Designing a minibinder against a nucleoside deaminase

The target is a nucleoside deaminase from Alicyclobacillus fastidiosus: MPTGAVLVNENKAIVYRGRNRVNEIYAPEYQTCSNRLAHAEINVLLQVRQTDSDTVSSHVLHTTTEPCVLCFGAIVMSGVRSIRYAASDPVAGGTGLSKSTNTFILNRNINIQQAPKILSKV

The starting design is a helical minibinder of 63 residues: MSSFKELLEQIAEEYSDDDAKEIFVYAIGEAYGLSEEEIERILKDNPDNWDDLIDDLIRAIEN

Predicted complex (target, then binder):
Amino acid sequence: MPTGAVLVNENKAIVYRGRNRVNEIYAPEYQTCSNRLAHAEINVLLQVRQTDSDTVSSHVLHTTTEPCVLCFGAIVMSGVRSIRYAASDPVAGGTGLSKSTNTFILNRNINIQQAPKILSKV
Amino acid sequence: MSSFKELLEQIAEEYSDDDAKEIFVYAIGEAYGLSEEEIERILKDNPDNWDDLIDDLIRAIEN
Repeated sequence: MPTGAVLVNENKAIVYRGRNRVNEIYAPEYQTCSNRLAHAEINVLLQVRQTDSDTVSSHVLHTTTEPCVLCFGAIVMSGVRSIRYAASDPVAGGTGLSKSTNTFILNRNINIQQAPKILSKV
Repeated sequence: MSSFKELLEQIAEEYSDDDAKEIFVYAIGEAYGLSEEEIERILKDNPDNWDDLIDDLIRAIEN
């Protein structure tokens, strides 16, 4: 399943959306394609202007798959403080970096929630 | 078909019904390149039922 992501403000409105475009030949303004960095989360975060960087701290980045190391670093730099993802990525997932000894990362206090896994009670 | 629908149902169960339908349809719809117009149509046509919403979303992705 391909990866998609949305940035959601405190009023539950979707502000930006983006998808993996690594193998696509076109991207709209403020997104990228045809390169190994063109992940869904990157294409959402590239749309955030510097003038909006203080407001994204109240936003939530939702993604269909656990952010990788690249995308987690981009989230740290973006000012987004809340991530929710559905599917974990045991190979390339980077959300464990929130527990690093790097004080810059720790001071961001990024809230990370995985959606609940398959209901075991059924 | 059943494995794709089952996957979407599992993801949908991870969200609350009222807060999450828009987020779910936009994230999945964006992943598959659906237009905003089609995403909004799916949401408008299926306000009450996750199963109907997932079925409509699958039909839209497969077209």

The site on the target spans several strands, carrying Val8, Arg17, Arg19, His62 and Arg84, and nearby loops that include Met1 to Thr3 and Ile14. The binder initially meets it mostly through helix 2. All structures and binding effects here are model predictions, and experiments might show something different. Each candidate is compared with the working design, the best one so far, and every substitution is in the binder.

Candidate 1. Glu14→Asp leaves predicted affinity about the same. In helix 1, Glu14 only grazes the target's Arg84, while the shorter Asp forms a salt bridge with it in a shifted pose. The new charge pair brings no net gain, and Glu stays.

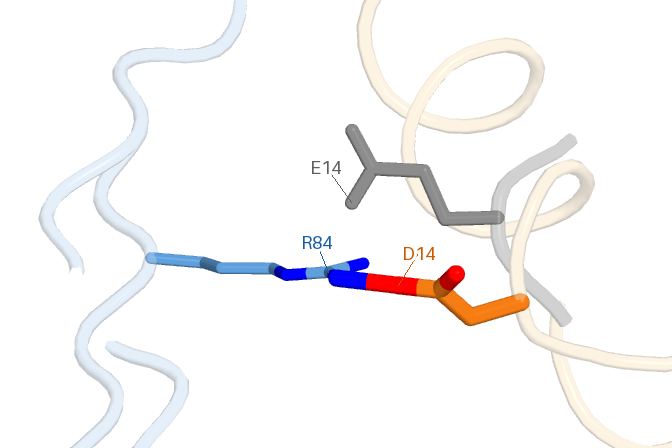
Glu14→Asp beside the target's Arg84, with the old binder overlaid on the new pose, the old side chain in gray, the new one in orange and target residues in blue. These views use one predicted model apiece and draw its polar contacts as dashes; the text goes by what most predictions agree on, which may be fewer bonds.

Candidate 2. Glu30→Trp is predicted to impair binding. From helix 2, Glu30 lies against the target's Arg17, Gly18 and Arg19, pairs with both arginines and hydrogen-bonds to the Arg19 backbone. With Trp, the binder cannot be placed reliably. A bulky, neutral ring probably suits this positive patch poorly, so Glu stays.

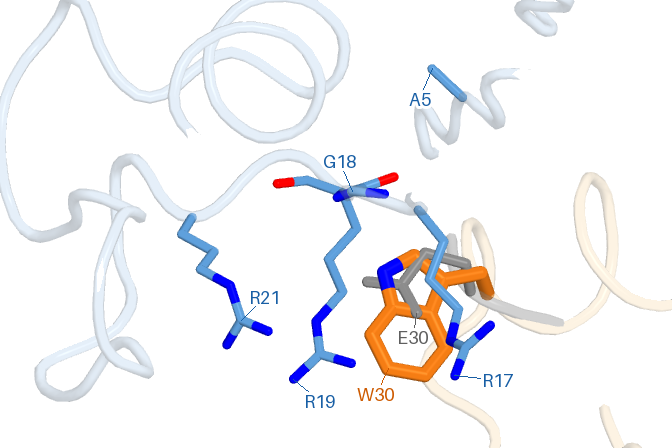
Glu30→Trp near the target's Arg17, Gly18, Arg19 and Arg21.

Candidate 3. Leu34→Asp is disfavored by the calculation and dropped. Leu34, in the loop after helix 2, only brushes the target's Arg17, yet with Asp the pose becomes uncertain. So faint a contact does not explain the result; the leucine may instead support the binder's own fold.

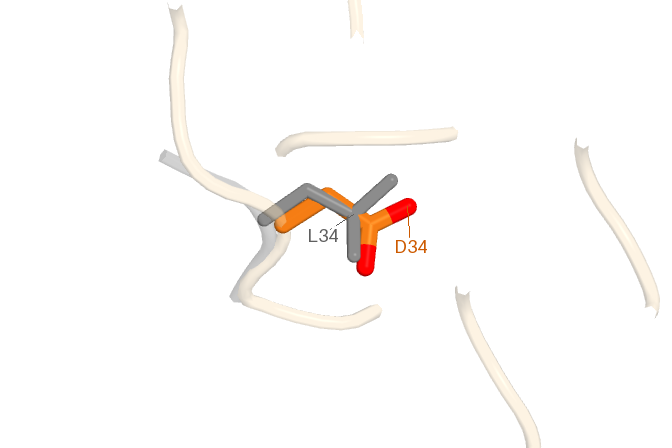
Leu34→Asp, with no target residue close enough to be drawn.

Candidate 4. With Leu7→Phe, predicted affinity increases. Leu7 in helix 1 has no stable contact with the target, whereas Phe reaches His62, Thr63, Thr64 and Ala86. The larger ring seems to fill space that leucine leaves open. Elsewhere, the binder's Gln10 engages the target's Tyr85 and Glu30 adds a salt bridge to Arg21, though Ile23 loses touch with His62. This becomes the working design.

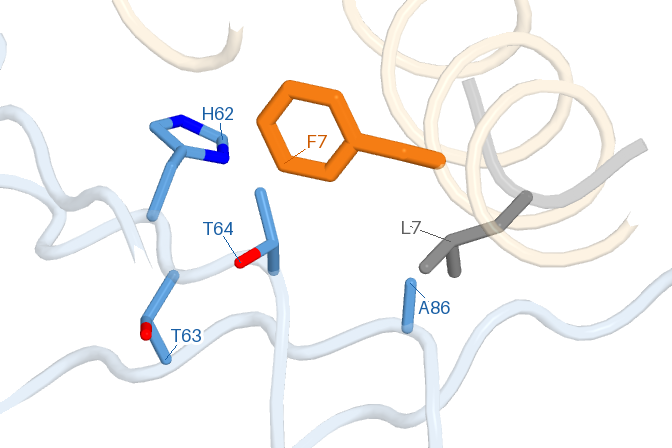
Leu7→Phe among the target's His62, Thr63, Thr64 and Ala86, with the old binder overlaid on the new pose.

Candidate 5. Lys5→Leu + Glu36→Trp scores far below the working design. Lys5 in helix 1 skims the target's Ile118, and Leu makes no lasting contact. In helix 3, Trp gives up Glu36's salt bridge with the target's Arg17 and hardly reaches it. Both substitutions replace a charge with a hydrophobic group that finds little to cover. Their shares of the loss cannot be separated, and neither is kept.

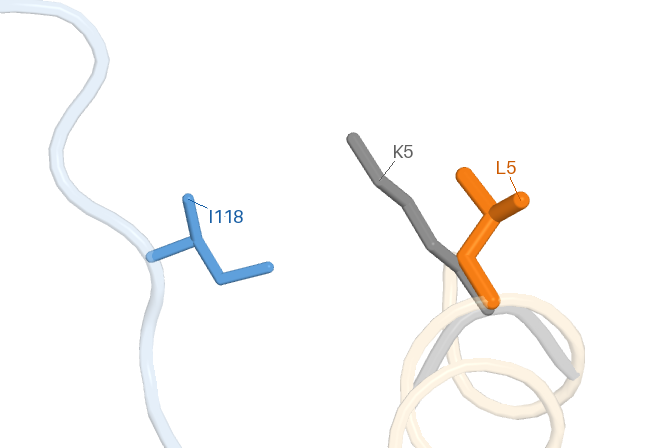
Lys5→Leu beside the target's Ile118.

Candidate 6. Ile11→Ala is predicted to be harmful. Ile11 in helix 1 rests on the target's His62, which Ala does not reach. The pose shifts: the binder's Ser3 and Phe4 leave the target's Met1 and Phe7 leaves His62, while helix 2 picks up contacts with Ile14, His62 and Leu119. Isoleucine's bulk probably helps seat helix 1, and it stays.

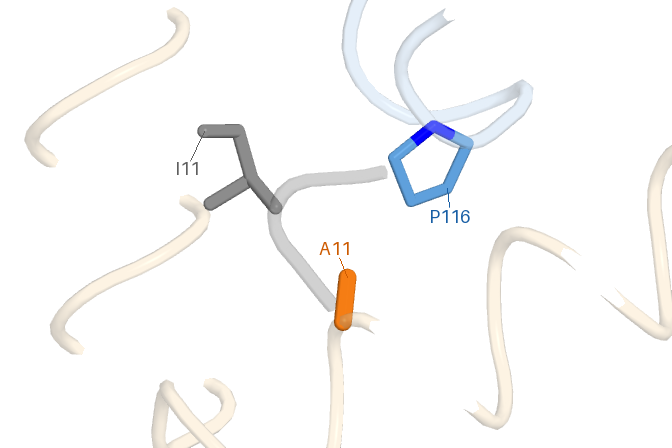
Ile11→Ala near the target's Pro116, with the old binder overlaid on the new pose.

Candidate 7. Phe4→Val + Ile23→Tyr sharply decreases predicted affinity. Phe4 in helix 1 covers the target's Met1, and Ile23 in helix 2 sits against Val8 and Ile14. The candidate has no dependable pose and is discarded. Val may be too small or Tyr too large for these hydrophobic contacts, and either could be responsible.

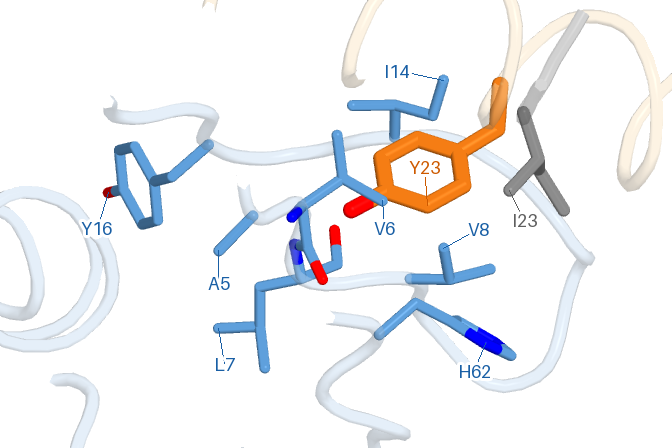
Ile23→Tyr overlaid on the earlier pose, near the target's Val6, Val8, Ile14 and His62.

Candidate 8. Ile23→Val + Tyr26→Asp is strongly disfavored. These helix 2 positions share the target's Ile14, with Ile23 also touching Val8 and Tyr26 touching Arg17. Again the binder cannot be placed with confidence. Shrinking both probably removes too much nonpolar surface, even though Asp could in principle pair with arginine. Both original residues stay.

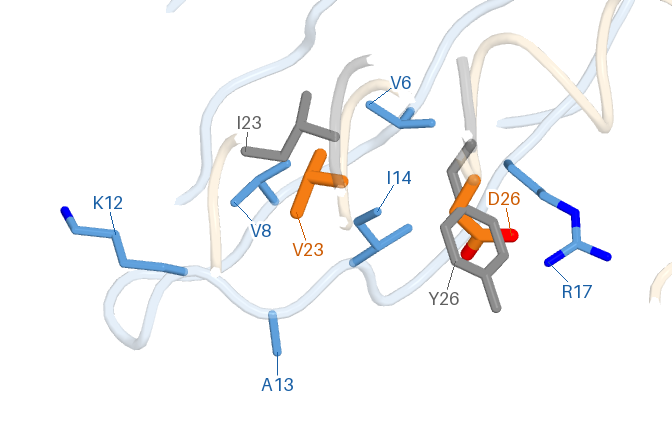
Ile23→Val + Tyr26→Asp overlaid on the earlier pose, near the target's Val8, Ile14 and Arg17.

Candidate 9. Gln10→Met is predicted to improve binding greatly. Gln10 in helix 1 contacts the target's Arg84, Tyr85 and Ala115, with hydrogen bonds to the backbone of Tyr85 and Gln113. Met gives up those bonds and lies along Arg84, Gln113, Gln114 and Ala115. A flexible nonpolar chain plausibly fits here while avoiding the cost of stripping water from an amide. The binder's Ile23 also regains His62 and Glu6 meets Lys117, while Phe7 moves off His62 and Thr64. Met10 joins the working design.

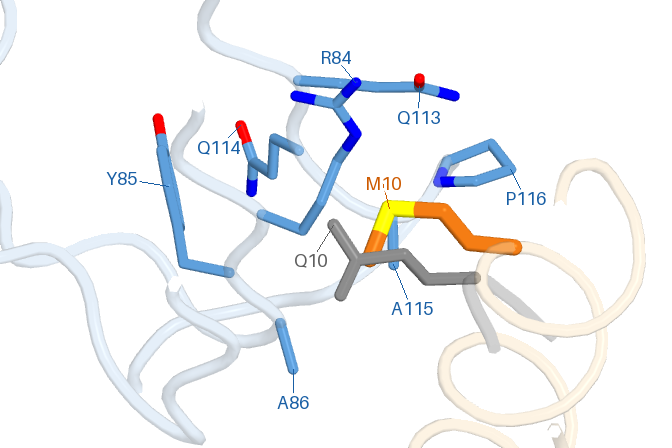
Gln10→Met among the target's Arg84, Tyr85, Gln113, Gln114 and Ala115.

Candidate 10. Met1→Ser, at the binder's N-terminus, scores far below the working design. Neither residue holds a contact with the target. The binder's Glu6 loses the target's Ile118 and Asp19 gains Lys12, but these small changes do not account for so large a drop. Met stays.

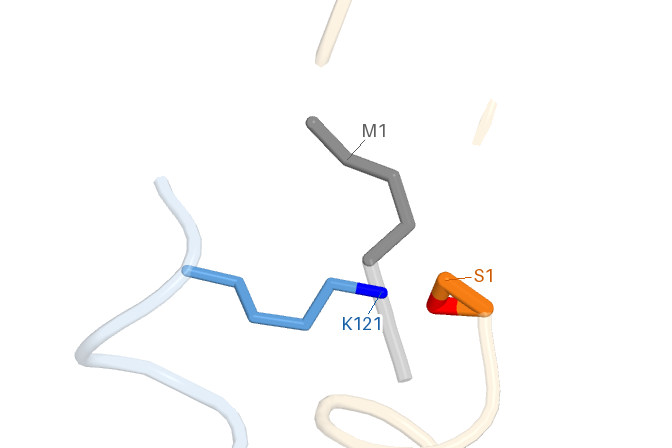
The binder's Met1→Ser near the target's Lys121, with the old binder overlaid on the new pose.

Candidate 11. Glu6→Gly + Gly33→Ala is favored by the calculation. Glu6 in helix 1 leans on the target's Lys117 and Ile118, while Gly only skims Ala115, Pro116 and Ile118. In the loop after helix 2, Ala33 rests on the target's Arg19, which Gly33 scarcely reached. The binder's Phe7 gains Ala115 and Ile11 settles on His62, while Tyr15 loses a hydrogen bond to His62. The gain could come from extra room for helix 1, from the added methyl group, or from both. The pair is carried forward.

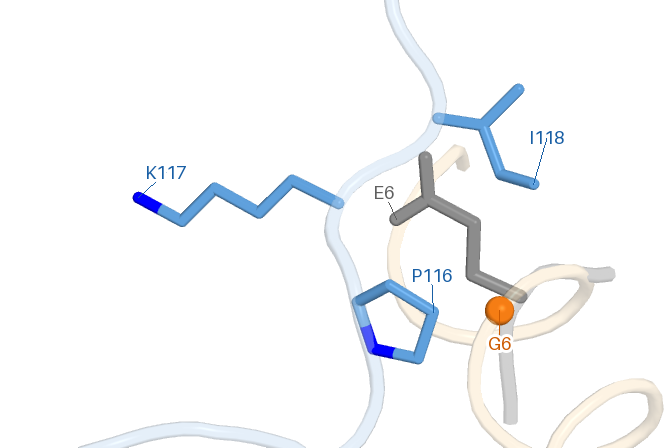
Glu6→Gly beside the target's Pro116, Lys117 and Ile118.

Candidate 12. Asp19→Glu + Tyr26→Trp is predicted to be harmless but no help. In helix 2, the longer Glu reaches the target's Lys12, which Asp only grazes, and Trp covers Ile14 and Arg17 as Tyr does. The binder's Ile23 loses Ile14, and Glu30 loses its hydrogen bond to the Arg19 backbone. Gains and losses may cancel, and the working design is unchanged.

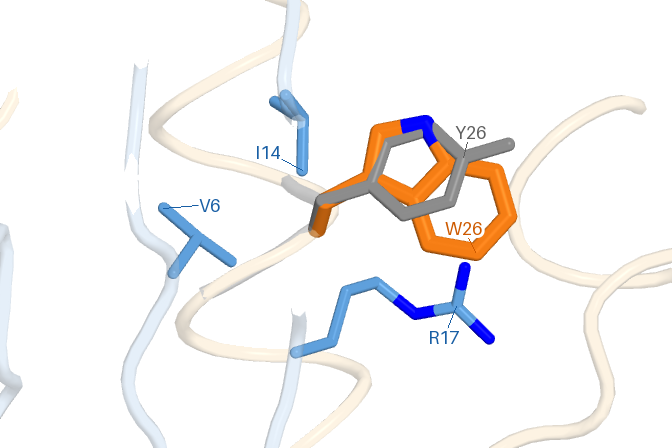
Tyr26→Trp near the target's Val6, Ile14 and Arg17.

Candidate 13. With Glu14→Pro, predicted affinity decreases steeply. In the working design, Glu14 now forms a salt bridge with the target's Arg84, which Pro hardly touches. Other helix 1 contacts go too: Phe7 with Ala115, Met10 with Gln113 and Ile11 with His62. Proline lacks both the charge and the backbone NH that a helix uses, so it may also distort this segment. New contacts from the binder's Tyr15 and Glu22 do not compensate, and Glu stays.

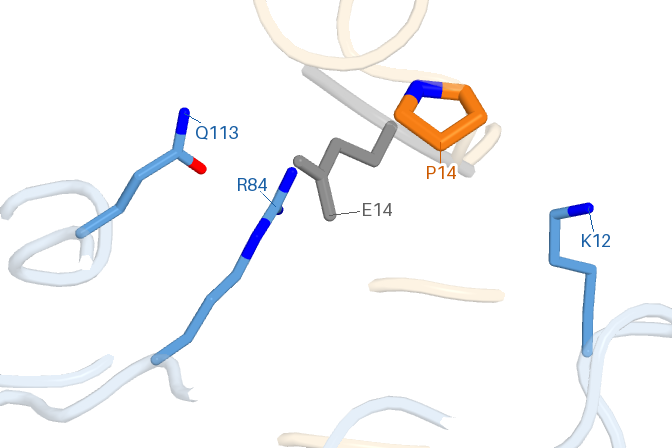
Glu14→Pro near the target's Lys12, Arg84 and Gln113.

Candidate 14. Tyr26→Trp alone scores level with the working design. Either ring lies on the target's Ile14 and Arg17, and with Trp the binder's Glu30 again loses its bond to the Arg19 backbone. The position appears to accept either aromatic, and Tyr stays.

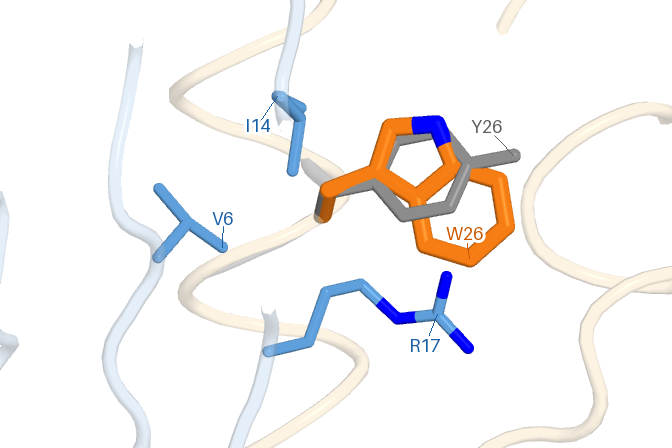
Tyr26→Trp beside the target's Val6, Ile14 and Arg17.

Candidate 15. Ile39→Val makes little difference to predicted affinity and is not kept. Ile39 in helix 3 just reaches the target's Arg17, and Val falls short. The binder's Glu30 gains Gly4 but loses its bond to the Arg19 backbone, and Glu36 loses its salt bridge with Arg17. That bridge seems dispensable here, so its loss alone may not explain candidate 5.

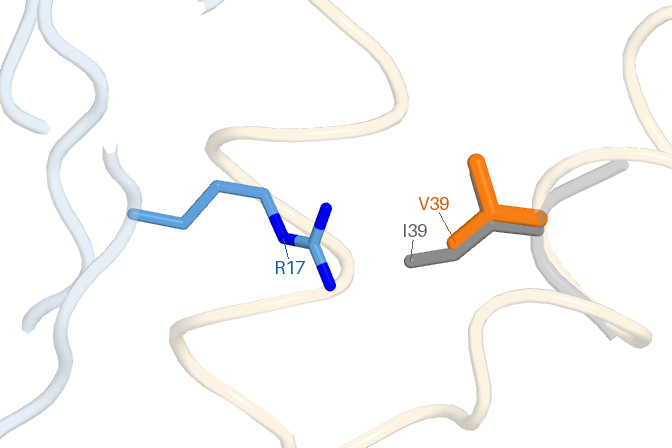
Ile39→Val near the target's Arg17.

Candidate 16. Ser3→Ala + Tyr26→Trp is neutral in the calculation. Position 3 in helix 1 stays clear of the target with either residue. Trp keeps the contacts with the target's Ile14 and Arg17, and the Glu30 hydrogen bond is lost as before. Neither substitution is adopted.

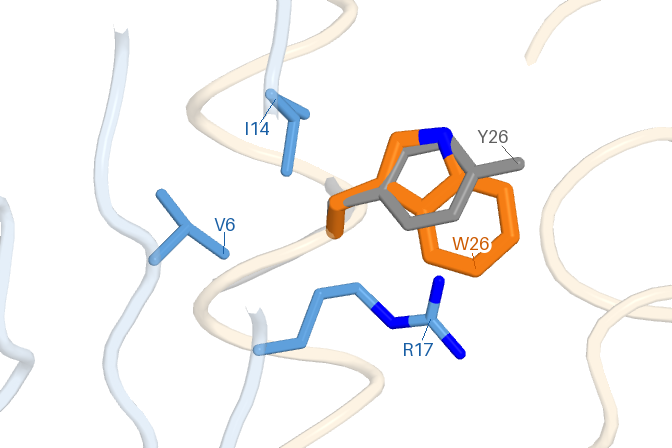
Tyr26→Trp with the target's Val6, Ile14 and Arg17.

Candidate 17. Asp19→Glu alone leaves predicted binding essentially unchanged. The extra methylene brings it against the target's Lys12, though without a salt bridge, and the binder's Glu22 gains Ile14. These contacts are probably too peripheral to matter, so Asp stays.

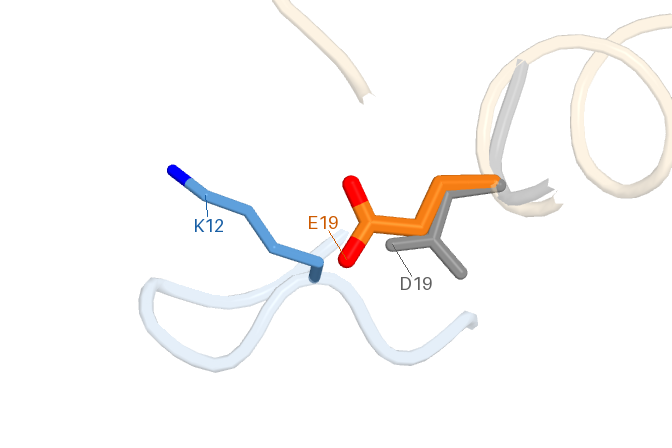
Asp19→Glu beside the target's Lys12.

Candidate 18. Tyr26→Trp + Trp50→Phe scores about the same as the working design. Trp26 again covers the target's Ile14 and Arg17 at the expense of the Glu30 hydrogen bond. Position 50 in helix 4 has no regular target contact with either ring, which fits the lack of effect. The pair is not kept.

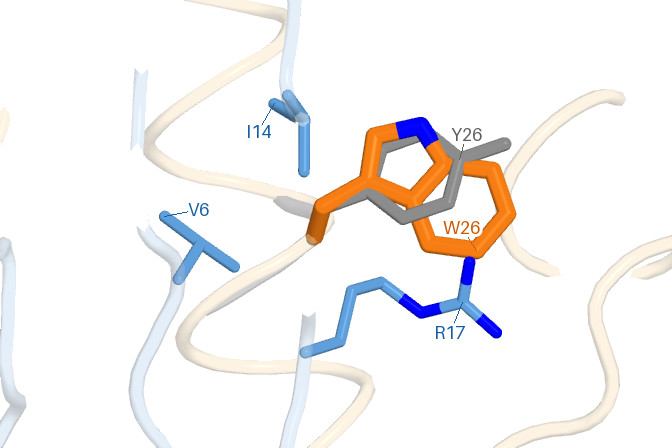
Tyr26→Trp next to the target's Val6, Ile14 and Arg17.

Candidate 19. Glu22→Thr is predicted to be harmless, with no benefit. Both side chains only brush the target's Ile14 from helix 2, and the neighboring Ile23 loses its contact with that residue. Position 22 seems to contribute little, and Glu stays.

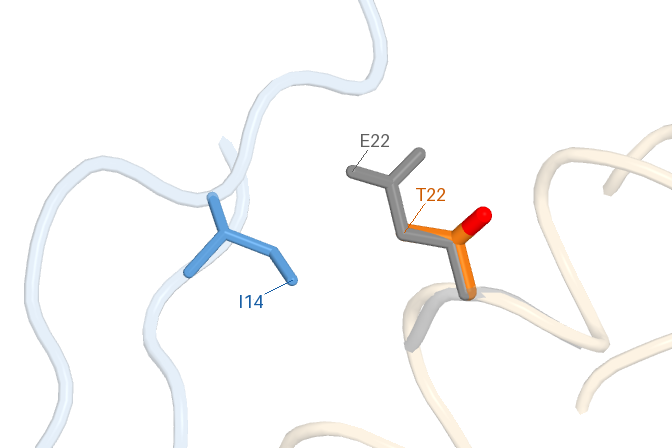
Glu22→Thr beside the target's Ile14.

The best design overall is candidate 11, which carries Glu6→Gly + Leu7→Phe + Gln10→Met + Gly33→Ala. It scores far above the start, and its interface is predicted with confidence: MSSFKGFLEMIAEEYSDDDAKEIFVYAIGEAYALSEEEIERILKDNPDNWDDLIDDLIRAIEN

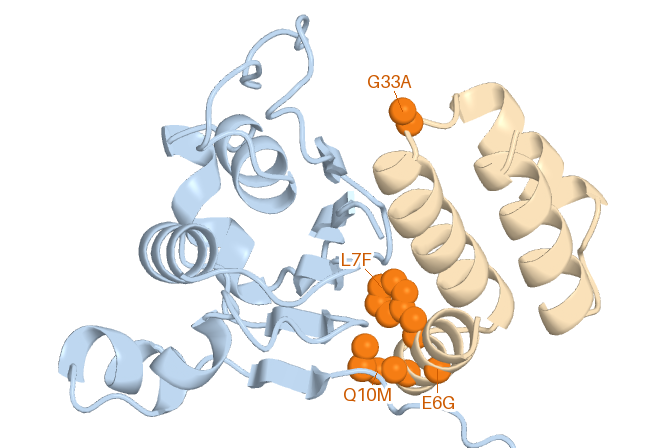
The final complex, with the target in pale blue, the binder in pale orange and the side chains that differ from the start as orange spheres.

Against this target, the predictions favor a hydrophobic face on the binder's helix 1. That means Phe at 7, finally resting on the target's Tyr85, Ala86 and Ala115; Met at 10, along Arg84 and Gln113 to Ala115; and Ile at 11, on His62. Gly6 and Ala33 are favored as a pair, with their separate effects unknown.

On helix 2, the favored design has Ile23 against the target's Val8, Ile14 and His62, and an aromatic at 26, Tyr or Trp, over Ile14 and Arg17. Phe4 and Tyr32 cover the target's N-terminus. Acidic side chains meet the target's arginines: Glu30 at Arg17 and Arg19, and Glu14 at Arg84, where Asp did about as well in the starting design. Conservative changes at binder positions 3, 19, 22, 39 and 50 matter little.

The predictions disfavor Trp at 30, Ala at 11 and Pro at 14, as well as the paired substitutions at 4 and 23, 23 and 26, and 5 and 36. They also disfavor Ser at 1 and Asp at 34, so a position with little target contact is not always free to change.